# Redesigning a minibinder against ribonuclease P protein component 2

The starting design was a 79-residue helical minibinder directed at ribonuclease P protein component 2.

Target sequence: MVKTENQRYIIFDIITEDLNRLNKSKILNSIWNSIWRYFGMNEACKIGLWIIDLDLNKNFGLLRCTDKTKEIVITSLTMIKEIENKKIILSPVKTSGTLKSIRKYIKERFNRNPILRRER

Starting binder: QERFRLSREERRSGRRLLRKVLRGEPVTISEAFEALDYLRYRYGKPFLRYLEARERGIHDEKLEAPYAALEAQIRRLAQ

The predicted pose of the binder on its target:
């Protein structure tokens, strides 16, 4: 019997003075660069990271990784000190194994309807 | 034994990016890792065993070319 790897969802706050210069690509590149530089290629190949949602008006992001790699991802987020020479903090504030809990958290904390799935 | 999952969108994106790298076209660091995620999805546990064996100097003919191309991109971009 084959088991799938358990997914982990991480919501992080984005704290910076200059949100106008950020986008998904810059944030994702910074996260991967942090993982690779601090943990090396073999550990980075095991992560399986994906940005599920990013709301720069409400200053949060949502990523998915595996349960076994969540601590590496959390550490790597906290090690980021700048993007394009502007100071930034990516602060993990919620982890969960279920999208249901994530949808509830986003709605309650950020006053936003969750869009965790689907294109039309 | 746990199986690595990617959604249909993630698989499509990763496959496209892997082909881009294999053609010698430039990608960003995150794009290279998205292609690596696809490679892990496609090969599963053999991919993980390949990573371990590669550190001991043992190579896999199927995985060596795509992995080396991706690793080269990542190391070049990190400079």
């Amino acid at each position: 019997m084959v088991k799938t790897e358990n997914q982990r969802y991480i919501i992080f706050d984005i704290i910076t003075e200059d949100l106008n210069r950020l986008n998904k690509s810059k944030i994702l590149n910074s996260i991967w660069n942090s993982i690779w530089r601090y943990f090396g290629m073999n550990e980075a190949c095991k992560i399986g990271l994906w940005i599920i949602d990013l709301d720069l008006n409400k200053n949060f992001g949502l990523l998915r990784c595996t349960d076994k790699t969540k601590e590496i991802v959390i550490t790597s987020l906290t090690m980021i000190k700048e993007i394009e020479n502007k100071k930034i903090i990516l602060s993990p504030v919620k982890t969960s194994g279920t999208l249901k809990s994530i949808r509830k958290y986003i709605k309650e904390r950020f006053n936003r309807n969750p869009i965790l799935r689907r294109e039309r | 034994q746990e199986r690595f999952r990617l959604s249909r969108e993630e698989r499509r994106s990763g496959r496209r990016l892997l082909r881009k790298v294999l053609r010698g076209e430039p990608v960003t660091i995150s794009e290279a890792f998205e292609a690596l995620d696809y490679l892990r999805y496609r090969y599963g546990k053999p991919f993980l065993r390949y990573l371990e064996a590669r550190e001991r100097g043992i190579h896999d003919e199927k995985l060596e070319a795509p992995y080396a191309a991706l690793e080269a991109q990542i190391r070049r971009l990190a400079q």

The binder's helix 2 ran across the middle of the site, with Phe33 against the target's Trp32, Trp36, Met41 and Ala44. Helix 3 lay by the target's Asn42 and Cys45, and helix 4 by its Trp36 and Met41. The binder's N-terminal loop and helix 1 reached the target's own N-terminus and the strand residues Trp50 and Arg64.

All structures and binding effects here were computed, so they are plausible estimates rather than measurements. Each trial modified the template, meaning the best design up to that point. Substituted residues belong to the binder, and their contact partners to the target.

## Trial 1: A78Q

Ala78, near the end of helix 4, rested against the target's Trp36. When A78Q was evaluated, the predicted binding was looser than the template's. Glutamine kept the contact but added none, so it may have placed a polar amide where a small nonpolar group sufficed. Alanine was retained.

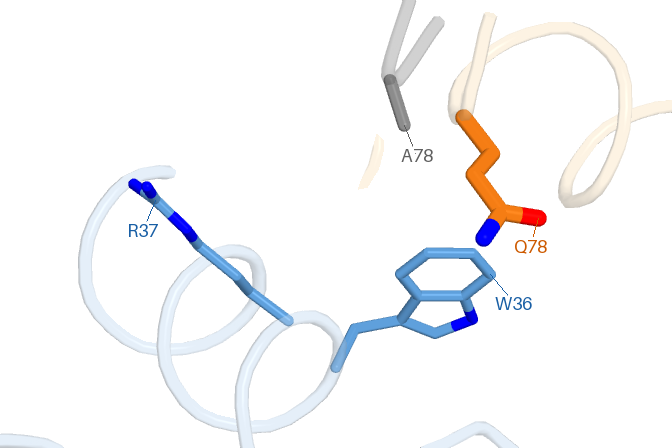
A78Q beside target Trp36 and Arg37, with the old side chain gray, the new one orange and target residues blue. Only one of the repeated predictions is pictured each time, with dashes for its possible hydrogen bonds; a bond that most other predictions lack is treated as absent in the text.

## Trial 2: E55M

Glu55 in helix 3 formed a hydrogen bond with the target's Asn42. E55M likely made the binder a looser one. Methionine still touched Asn42, and binder Tyr67 gained contact with Cys45, but a thioether is a poor hydrogen-bonding partner for an amide. That probably explained the loss, and glutamate stayed.

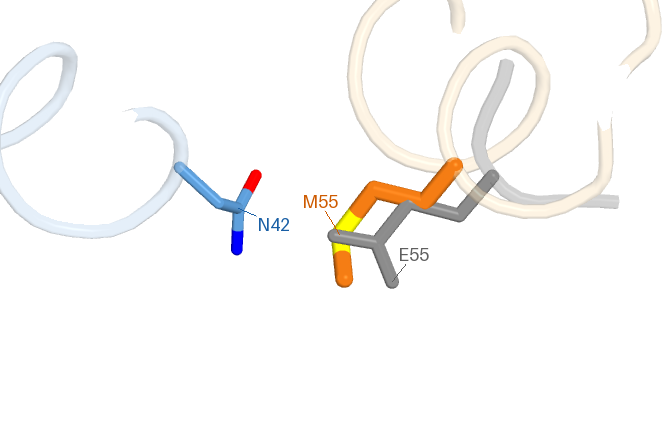
E55M with target Asn42.

## Trial 3: I29M and I74V

Ile29 in helix 2 touched the target's Asn33, while Ile74 in helix 4 lay against Trp36 and Met41. With I29M and I74V together, the modelled interaction was reinforced, and the variant became the template.

Met29 reached Trp32 as well as Asn33, and the smaller Val74 kept both its partners. Elsewhere, binder Ser7 met Glu119 and binder Leu36 met Met41. A flexible methionine lying against an indole ring was a plausible source of the gain, although the two substitutions were not separated.

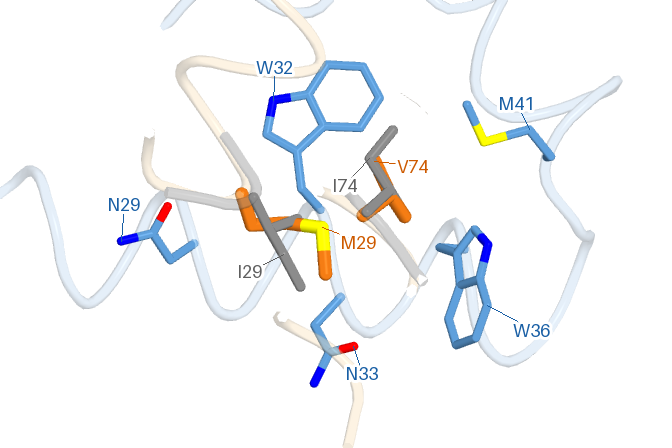
I29M and I74V with target Asn29, Trp32, Asn33, Trp36 and Met41.

## Trial 4: E2R, F4L and T28S

In this template's model, loop residue Glu2 made hydrogen bonds to the target's Gln7, Tyr9 and Leu99 and a salt bridge to Arg118. Phe4 lay among Gln7, Gly48 and Arg64 to Thr66, and Thr28 grazed Asn29. The combination E2R, F4L and T28S made no clear difference to predicted binding, so the template stood.

Arg2 moved to the target's N-terminus, near the like-charged Lys68, Leu4 kept only Gly48, and Ser28 still grazed Asn29. New backbone hydrogen bonds from binder Arg3 to Lys3 and Glu5 may have compensated, suggesting an adaptable loop.

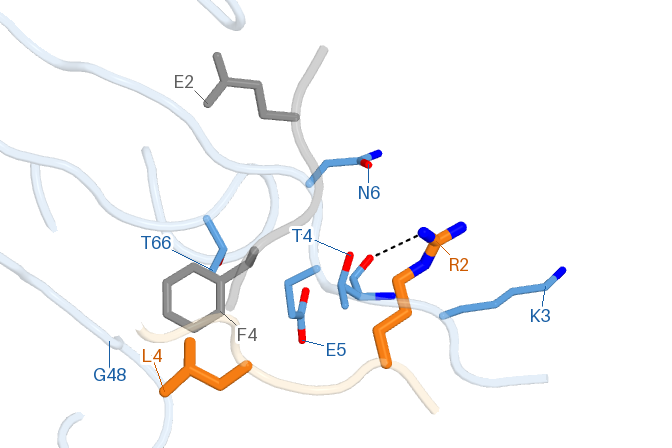
E2R and F4L, with the old binder laid onto the new pose, near target Lys3, Thr4, Glu5, Asn6, Gly48 and Thr66.

## Trial 5: L36M, E52D and L77A

Leu36 in helix 2 touched the target's Met41 and Cys45, whereas Glu52 in helix 3 and Leu77 in helix 4 had no consistent partners. In the L36M, E52D and L77A variant, the computed association was stronger, and all three were carried forward.

Met36 kept only Cys45, Asp52 brushed Lys46, and Ala77 made no steady contact. Binder Leu51 gained contact with Lys46. Helix 3 may have settled more favorably, but the contacts did not single out a cause.

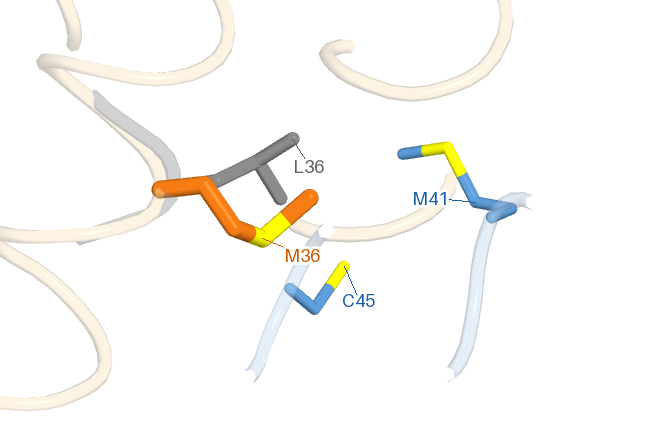
L36M with target Met41 and Cys45.

## Trial 6: L48V, L51N and E71Q

In helix 3, Leu48 grazed the target's Lys46 and Leu51 lay against Cys45 and Lys46. Glu71 in helix 4 touched Met41. L48V, L51N and E71Q together were predicted to disfavor complex formation strongly, and were discarded.

The binder shifted, bringing Val48 to the target's Ile74 and Thr75 and Gln71 to its Ile15 and Ser91. Asn51 had no steady partner, and binder Glu55 and Val74 left Asn42 and Met41. Making position 51 polar may have loosened the nonpolar packing at Cys45, though the other substitutions could have contributed.

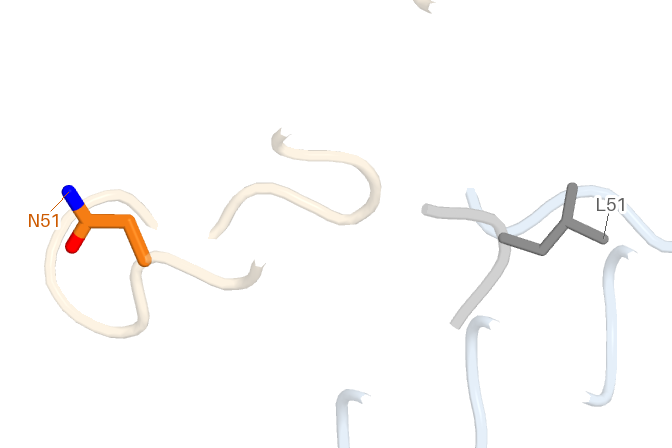
L51N, with the old binder laid onto the new pose and no target residue close enough to draw.

## Trial 7: S30H, M36W and E71Y

Ser30 in helix 2 hydrogen-bonded to the target's Asn29 and touched Leu28. Met36 contacted Cys45, and Glu71 contacted Met41. Evaluated together, S30H, M36W and E71Y gave a looser predicted binder, which was not kept.

His30 reached Ser25 and Trp32 but lost the side-chain hydrogen bond to Asn29. The new Trp36 and Tyr71 retained their predecessors' partners, while binder Phe47 lost Cys45. Three bulkier side chains may have crowded the interface.

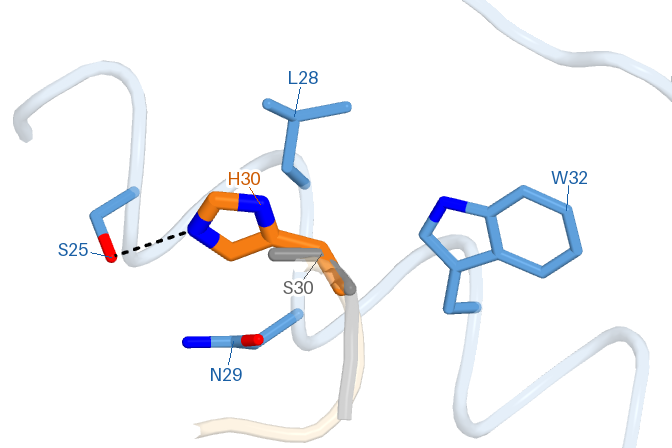
S30H with target Ser25, Leu28, Asn29 and Trp32.

## Trial 8: E2Q

Glu2 had no consistent partner in the current template's model. E2Q likely made the binder neither tighter nor looser, and was not adopted. Gln2 touched the target's Glu5 and binder Arg3 gained backbone hydrogen bonds, while binder Glu34 lost Trp50. As with E2R, a negative charge here appeared dispensable.

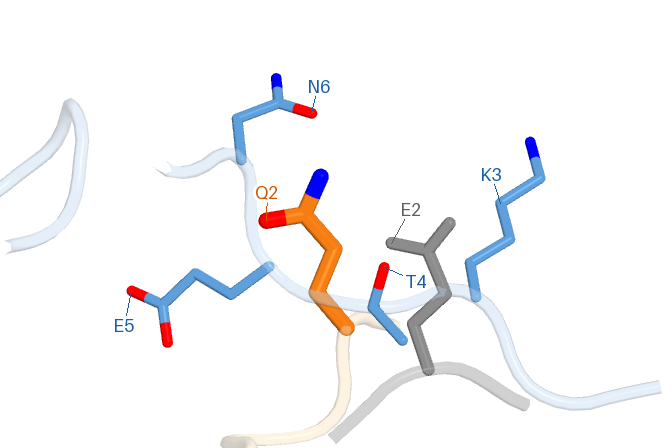
E2Q, with the old binder laid onto the new pose, near target Lys3, Thr4, Glu5 and Asn6.

## Trial 9: F33Y and D37L

Phe33 sat among the target's Trp32, Trp36, Met41 and Ala44. One turn along helix 2, Asp37 lightly touched Trp32, Gly48 and Leu49. With F33Y and D37L, the modelled interaction was severely undermined, and the template stood.

The pose shifted. Tyr33 hydrogen-bonded to the Leu49 backbone but left Trp36 and Met41, while Leu37 lay against Gly48. Binder Ser30 also lost its side-chain hydrogen bond to Asn29. The hydroxyl may have drawn the ring out of its nonpolar pocket, although D37L could share responsibility.

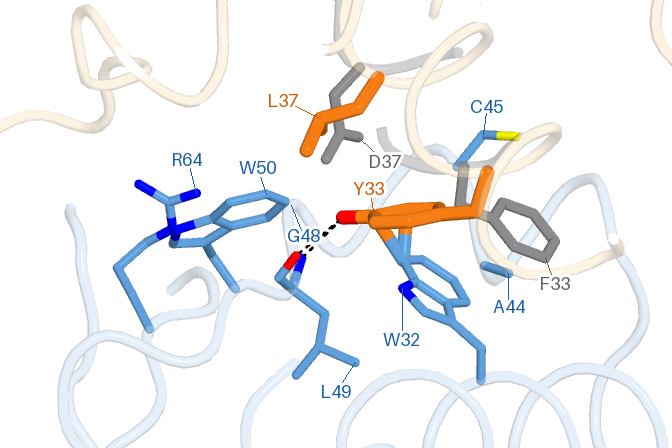
F33Y and D37L with target Trp32, Ala44, Cys45, Gly48, Leu49, Trp50 and Arg64.

## Trial 10: F4L

In this template, loop residue Phe4 touched only the target's Gly48. F4L, now on its own, left predicted binding essentially unchanged and was not adopted. Leucine preserved the contact, while binder Glu2 and Arg3 gained contacts with the target's N-terminus. An aromatic ring seemed unnecessary here, in agreement with trial 4.

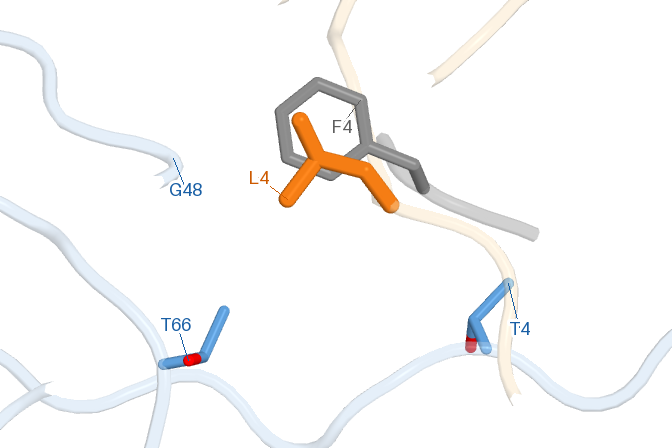
F4L with target Thr4, Gly48 and Thr66.

## Trial 11: T28Y, E55V and Y67N

Thr28, just before helix 2, hydrogen-bonded to the target's Asn29, as Glu55 did to Asn42. Tyr67 in helix 4 touched Cys45. In the T28Y, E55V and Y67N variant, predicted binding was much weaker, and the template was retained.

No reliable pose emerged, so new contacts could not be assigned. Valine could not replace the Glu55 hydrogen bond, whose loss had seemed costly in trial 2, but any of the three might have contributed.

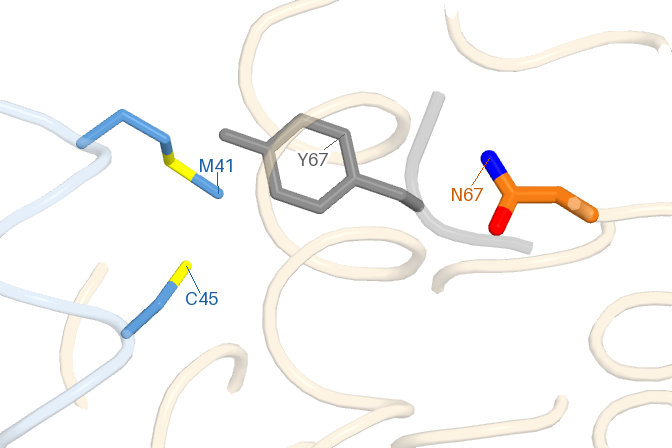
Y67N, with the variant laid onto the earlier design's pose, near target Met41 and Cys45.

## Trial 12: F47I

Phe47 in helix 3 lay against the target's Cys45. F47I likely disfavored complex formation, so phenylalanine stayed. Isoleucine made no steady contact, and binder Glu55 lost its hydrogen bond to Asn42 and approached the like-charged Glu43. The shorter, branched side chain apparently could not reach Cys45, and may have let helix 3 slip.

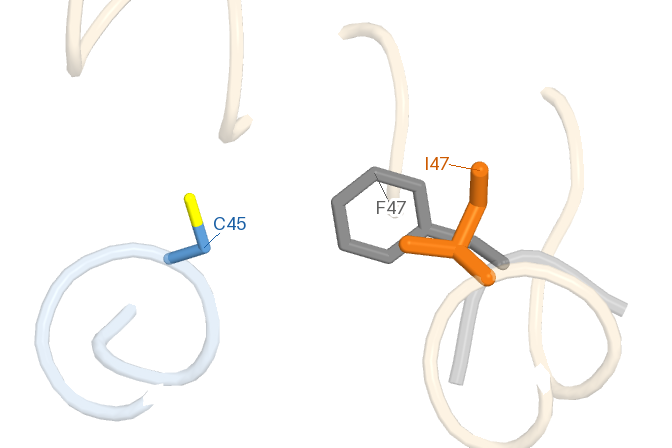
F47I with target Cys45.

## Trial 13: M29T

Met29 touched the target's Trp32 and Asn33. On evaluation, M29T gave looser predicted binding and was set aside. Threonine formed a hydrogen bond with Asn33 but, like the original isoleucine, missed Trp32. Reaching the indole therefore seemed more valuable than the added polar bond.

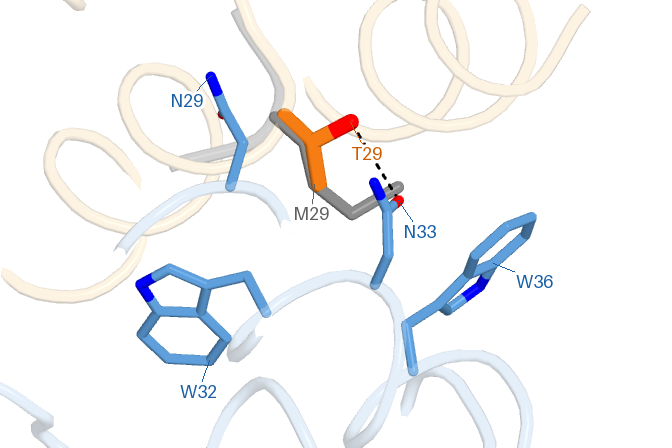
M29T with target Asn29, Trp32, Asn33 and Trp36.

## Trial 14: L6Y

Leu6, in the N-terminal loop, made only glancing contact with the target's Arg64. L6Y likely made the binder a tighter one, and this variant became the template.

Tyr6 lay against Val2. Binder Phe4 gained contacts with Asn6 and Cys65, and the backbone of binder Arg5 hydrogen-bonded to Arg64. The larger ring may have helped seat the whole loop against the target.

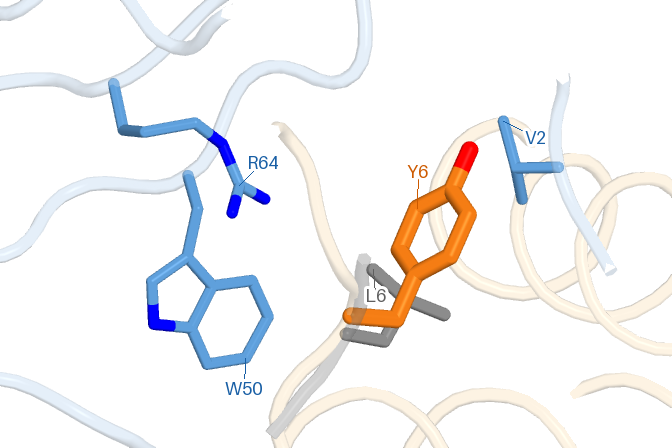
L6Y with target Val2, Trp50 and Arg64.

## Trial 15: R5H and E34Q

Loop residue Arg5 bonded through its backbone to the target's Gln7 and Arg64, and Glu34 in helix 2 touched Trp50. With R5H and E34Q, the modelled interaction was essentially undisturbed, and the template stood.

His5 preserved the backbone bonds, adding a hydrogen bond to Gln7 and contact with Glu119. Gln34 still touched Trp50, and binder Asp52 formed a salt bridge with Lys46. Neither original contact required a charged side chain, which probably explained the tolerance.

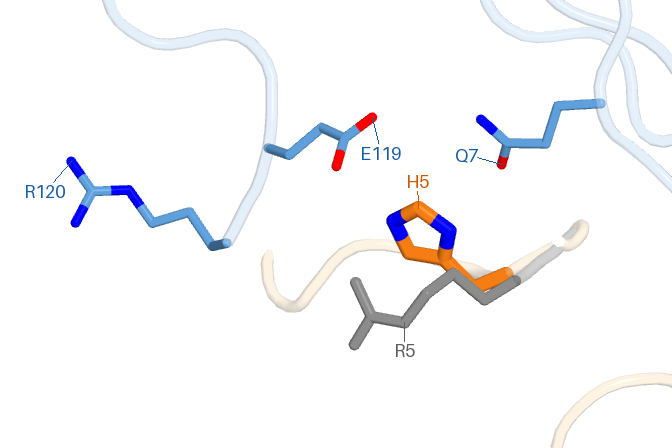
R5H with target Gln7, Glu119 and Arg120.

## Trial 16: R5Q and F33E

Arg5 made the same backbone bonds, and Phe33 occupied the pocket formed by the target's Trp32, Trp36, Met41 and Ala44. R5Q with F33E greatly hurt predicted binding, and both were dropped.

Gln5 preserved the backbone bonds. Glu33 touched both tryptophans and hydrogen-bonded to Trp36, but lost Met41 and Ala44. Burying a carboxylate in nonpolar surroundings is costly, making F33E the likelier cause, though it was not tested alone.

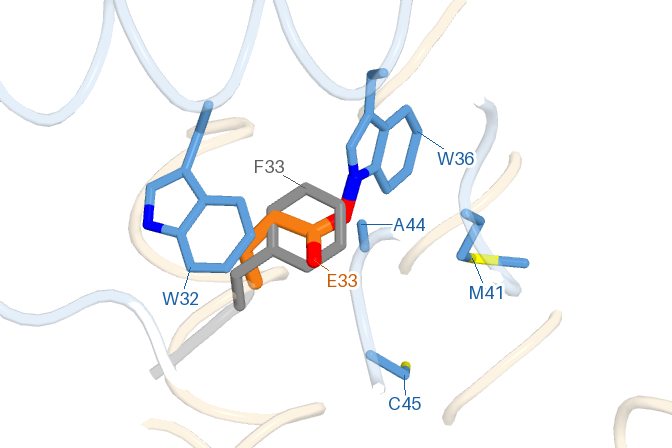
F33E with target Trp32, Trp36, Met41, Ala44 and Cys45.

## Trial 17: R40Y

Arg40 in helix 2 formed a salt bridge with the target's Glu5 and a hydrogen bond to the Lys46 backbone. In the R40Y variant, the computed association was weaker, so arginine stayed. Tyrosine touched Val2 and Lys46 but made neither polar interaction, and binder Leu51 lost contact with Cys45. Ring packing apparently could not replace a charged hydrogen-bond donor.

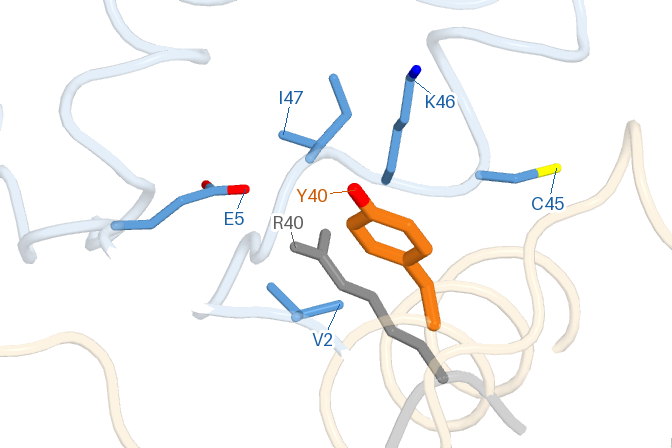
R40Y with target Val2, Glu5, Cys45, Lys46 and Ile47.

## Trial 18: E2N, M29W and G44V

In this template, Glu2 hydrogen-bonded to the target's Gln7, Tyr9, Gly97 and Leu99. Met29 touched Trp32 and Asn33, and loop residue Gly44 grazed Met1. E2N, M29W and G44V together were predicted to disfavor complex formation heavily, and were discarded.

The variant had no dependable pose. Tryptophan may have been too bulky at position 29, or valine may have strained the turn between helices 2 and 3. Position 2 had tolerated changes, but only in earlier templates.

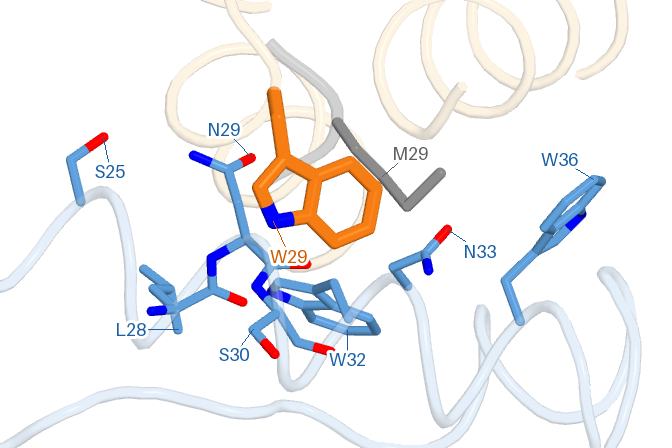
M29W, with the variant laid onto the earlier design's pose, near target Ser25, Leu28, Asn29, Ser30, Trp32, Asn33 and Trp36.

## The final design and what the target favors

The best design came from trial 14 and carried L6Y, I29M, L36M, E52D, I74V and L77A. Its interface was modelled with confidence, and its predicted binding was far better than that of the starting design.

Final binder: QERFRYSREERRSGRRLLRKVLRGEPVTMSEAFEAMDYLRYRYGKPFLRYLDARERGIHDEKLEAPYAALEAQVRRAAQ

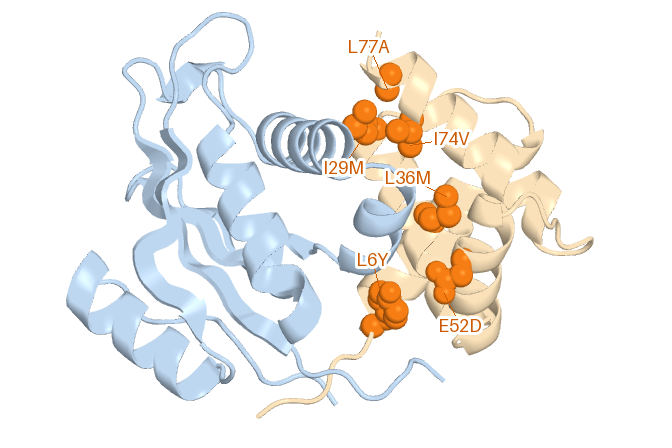
The whole final complex, with the target pale blue, the binder pale orange and side chains that differ from the start as orange spheres.

The predictions favored a nonpolar center. Binder Phe33 filled the pocket of the target's Trp32, Trp36, Met41 and Ala44, with a long, flexible Met29 reaching Trp32 and compact Val74 and Ala78 beside Trp36. Binder Phe47, Leu51 and Met36 covered the target's Cys45.

Around this center, they favored specific polar partners: binder Arg40 for the target's Glu5 and Lys46 backbone, Glu55 for Asn42, and a small Ser30 for Asn29. In the binder's N-terminal loop, tyrosine was preferred to leucine at position 6, while positions 2, 4 and 5 accepted some variation, as did position 34 in helix 2.

The predictions argued against shortening residues 29 or 47, placing glutamine at 78, or trading the polar bonds of 40 and 55 for packing alone. They also cautioned against polar groups at 33 and 51 and added bulk at 29, 30 and 36, although that evidence came only from combined substitutions.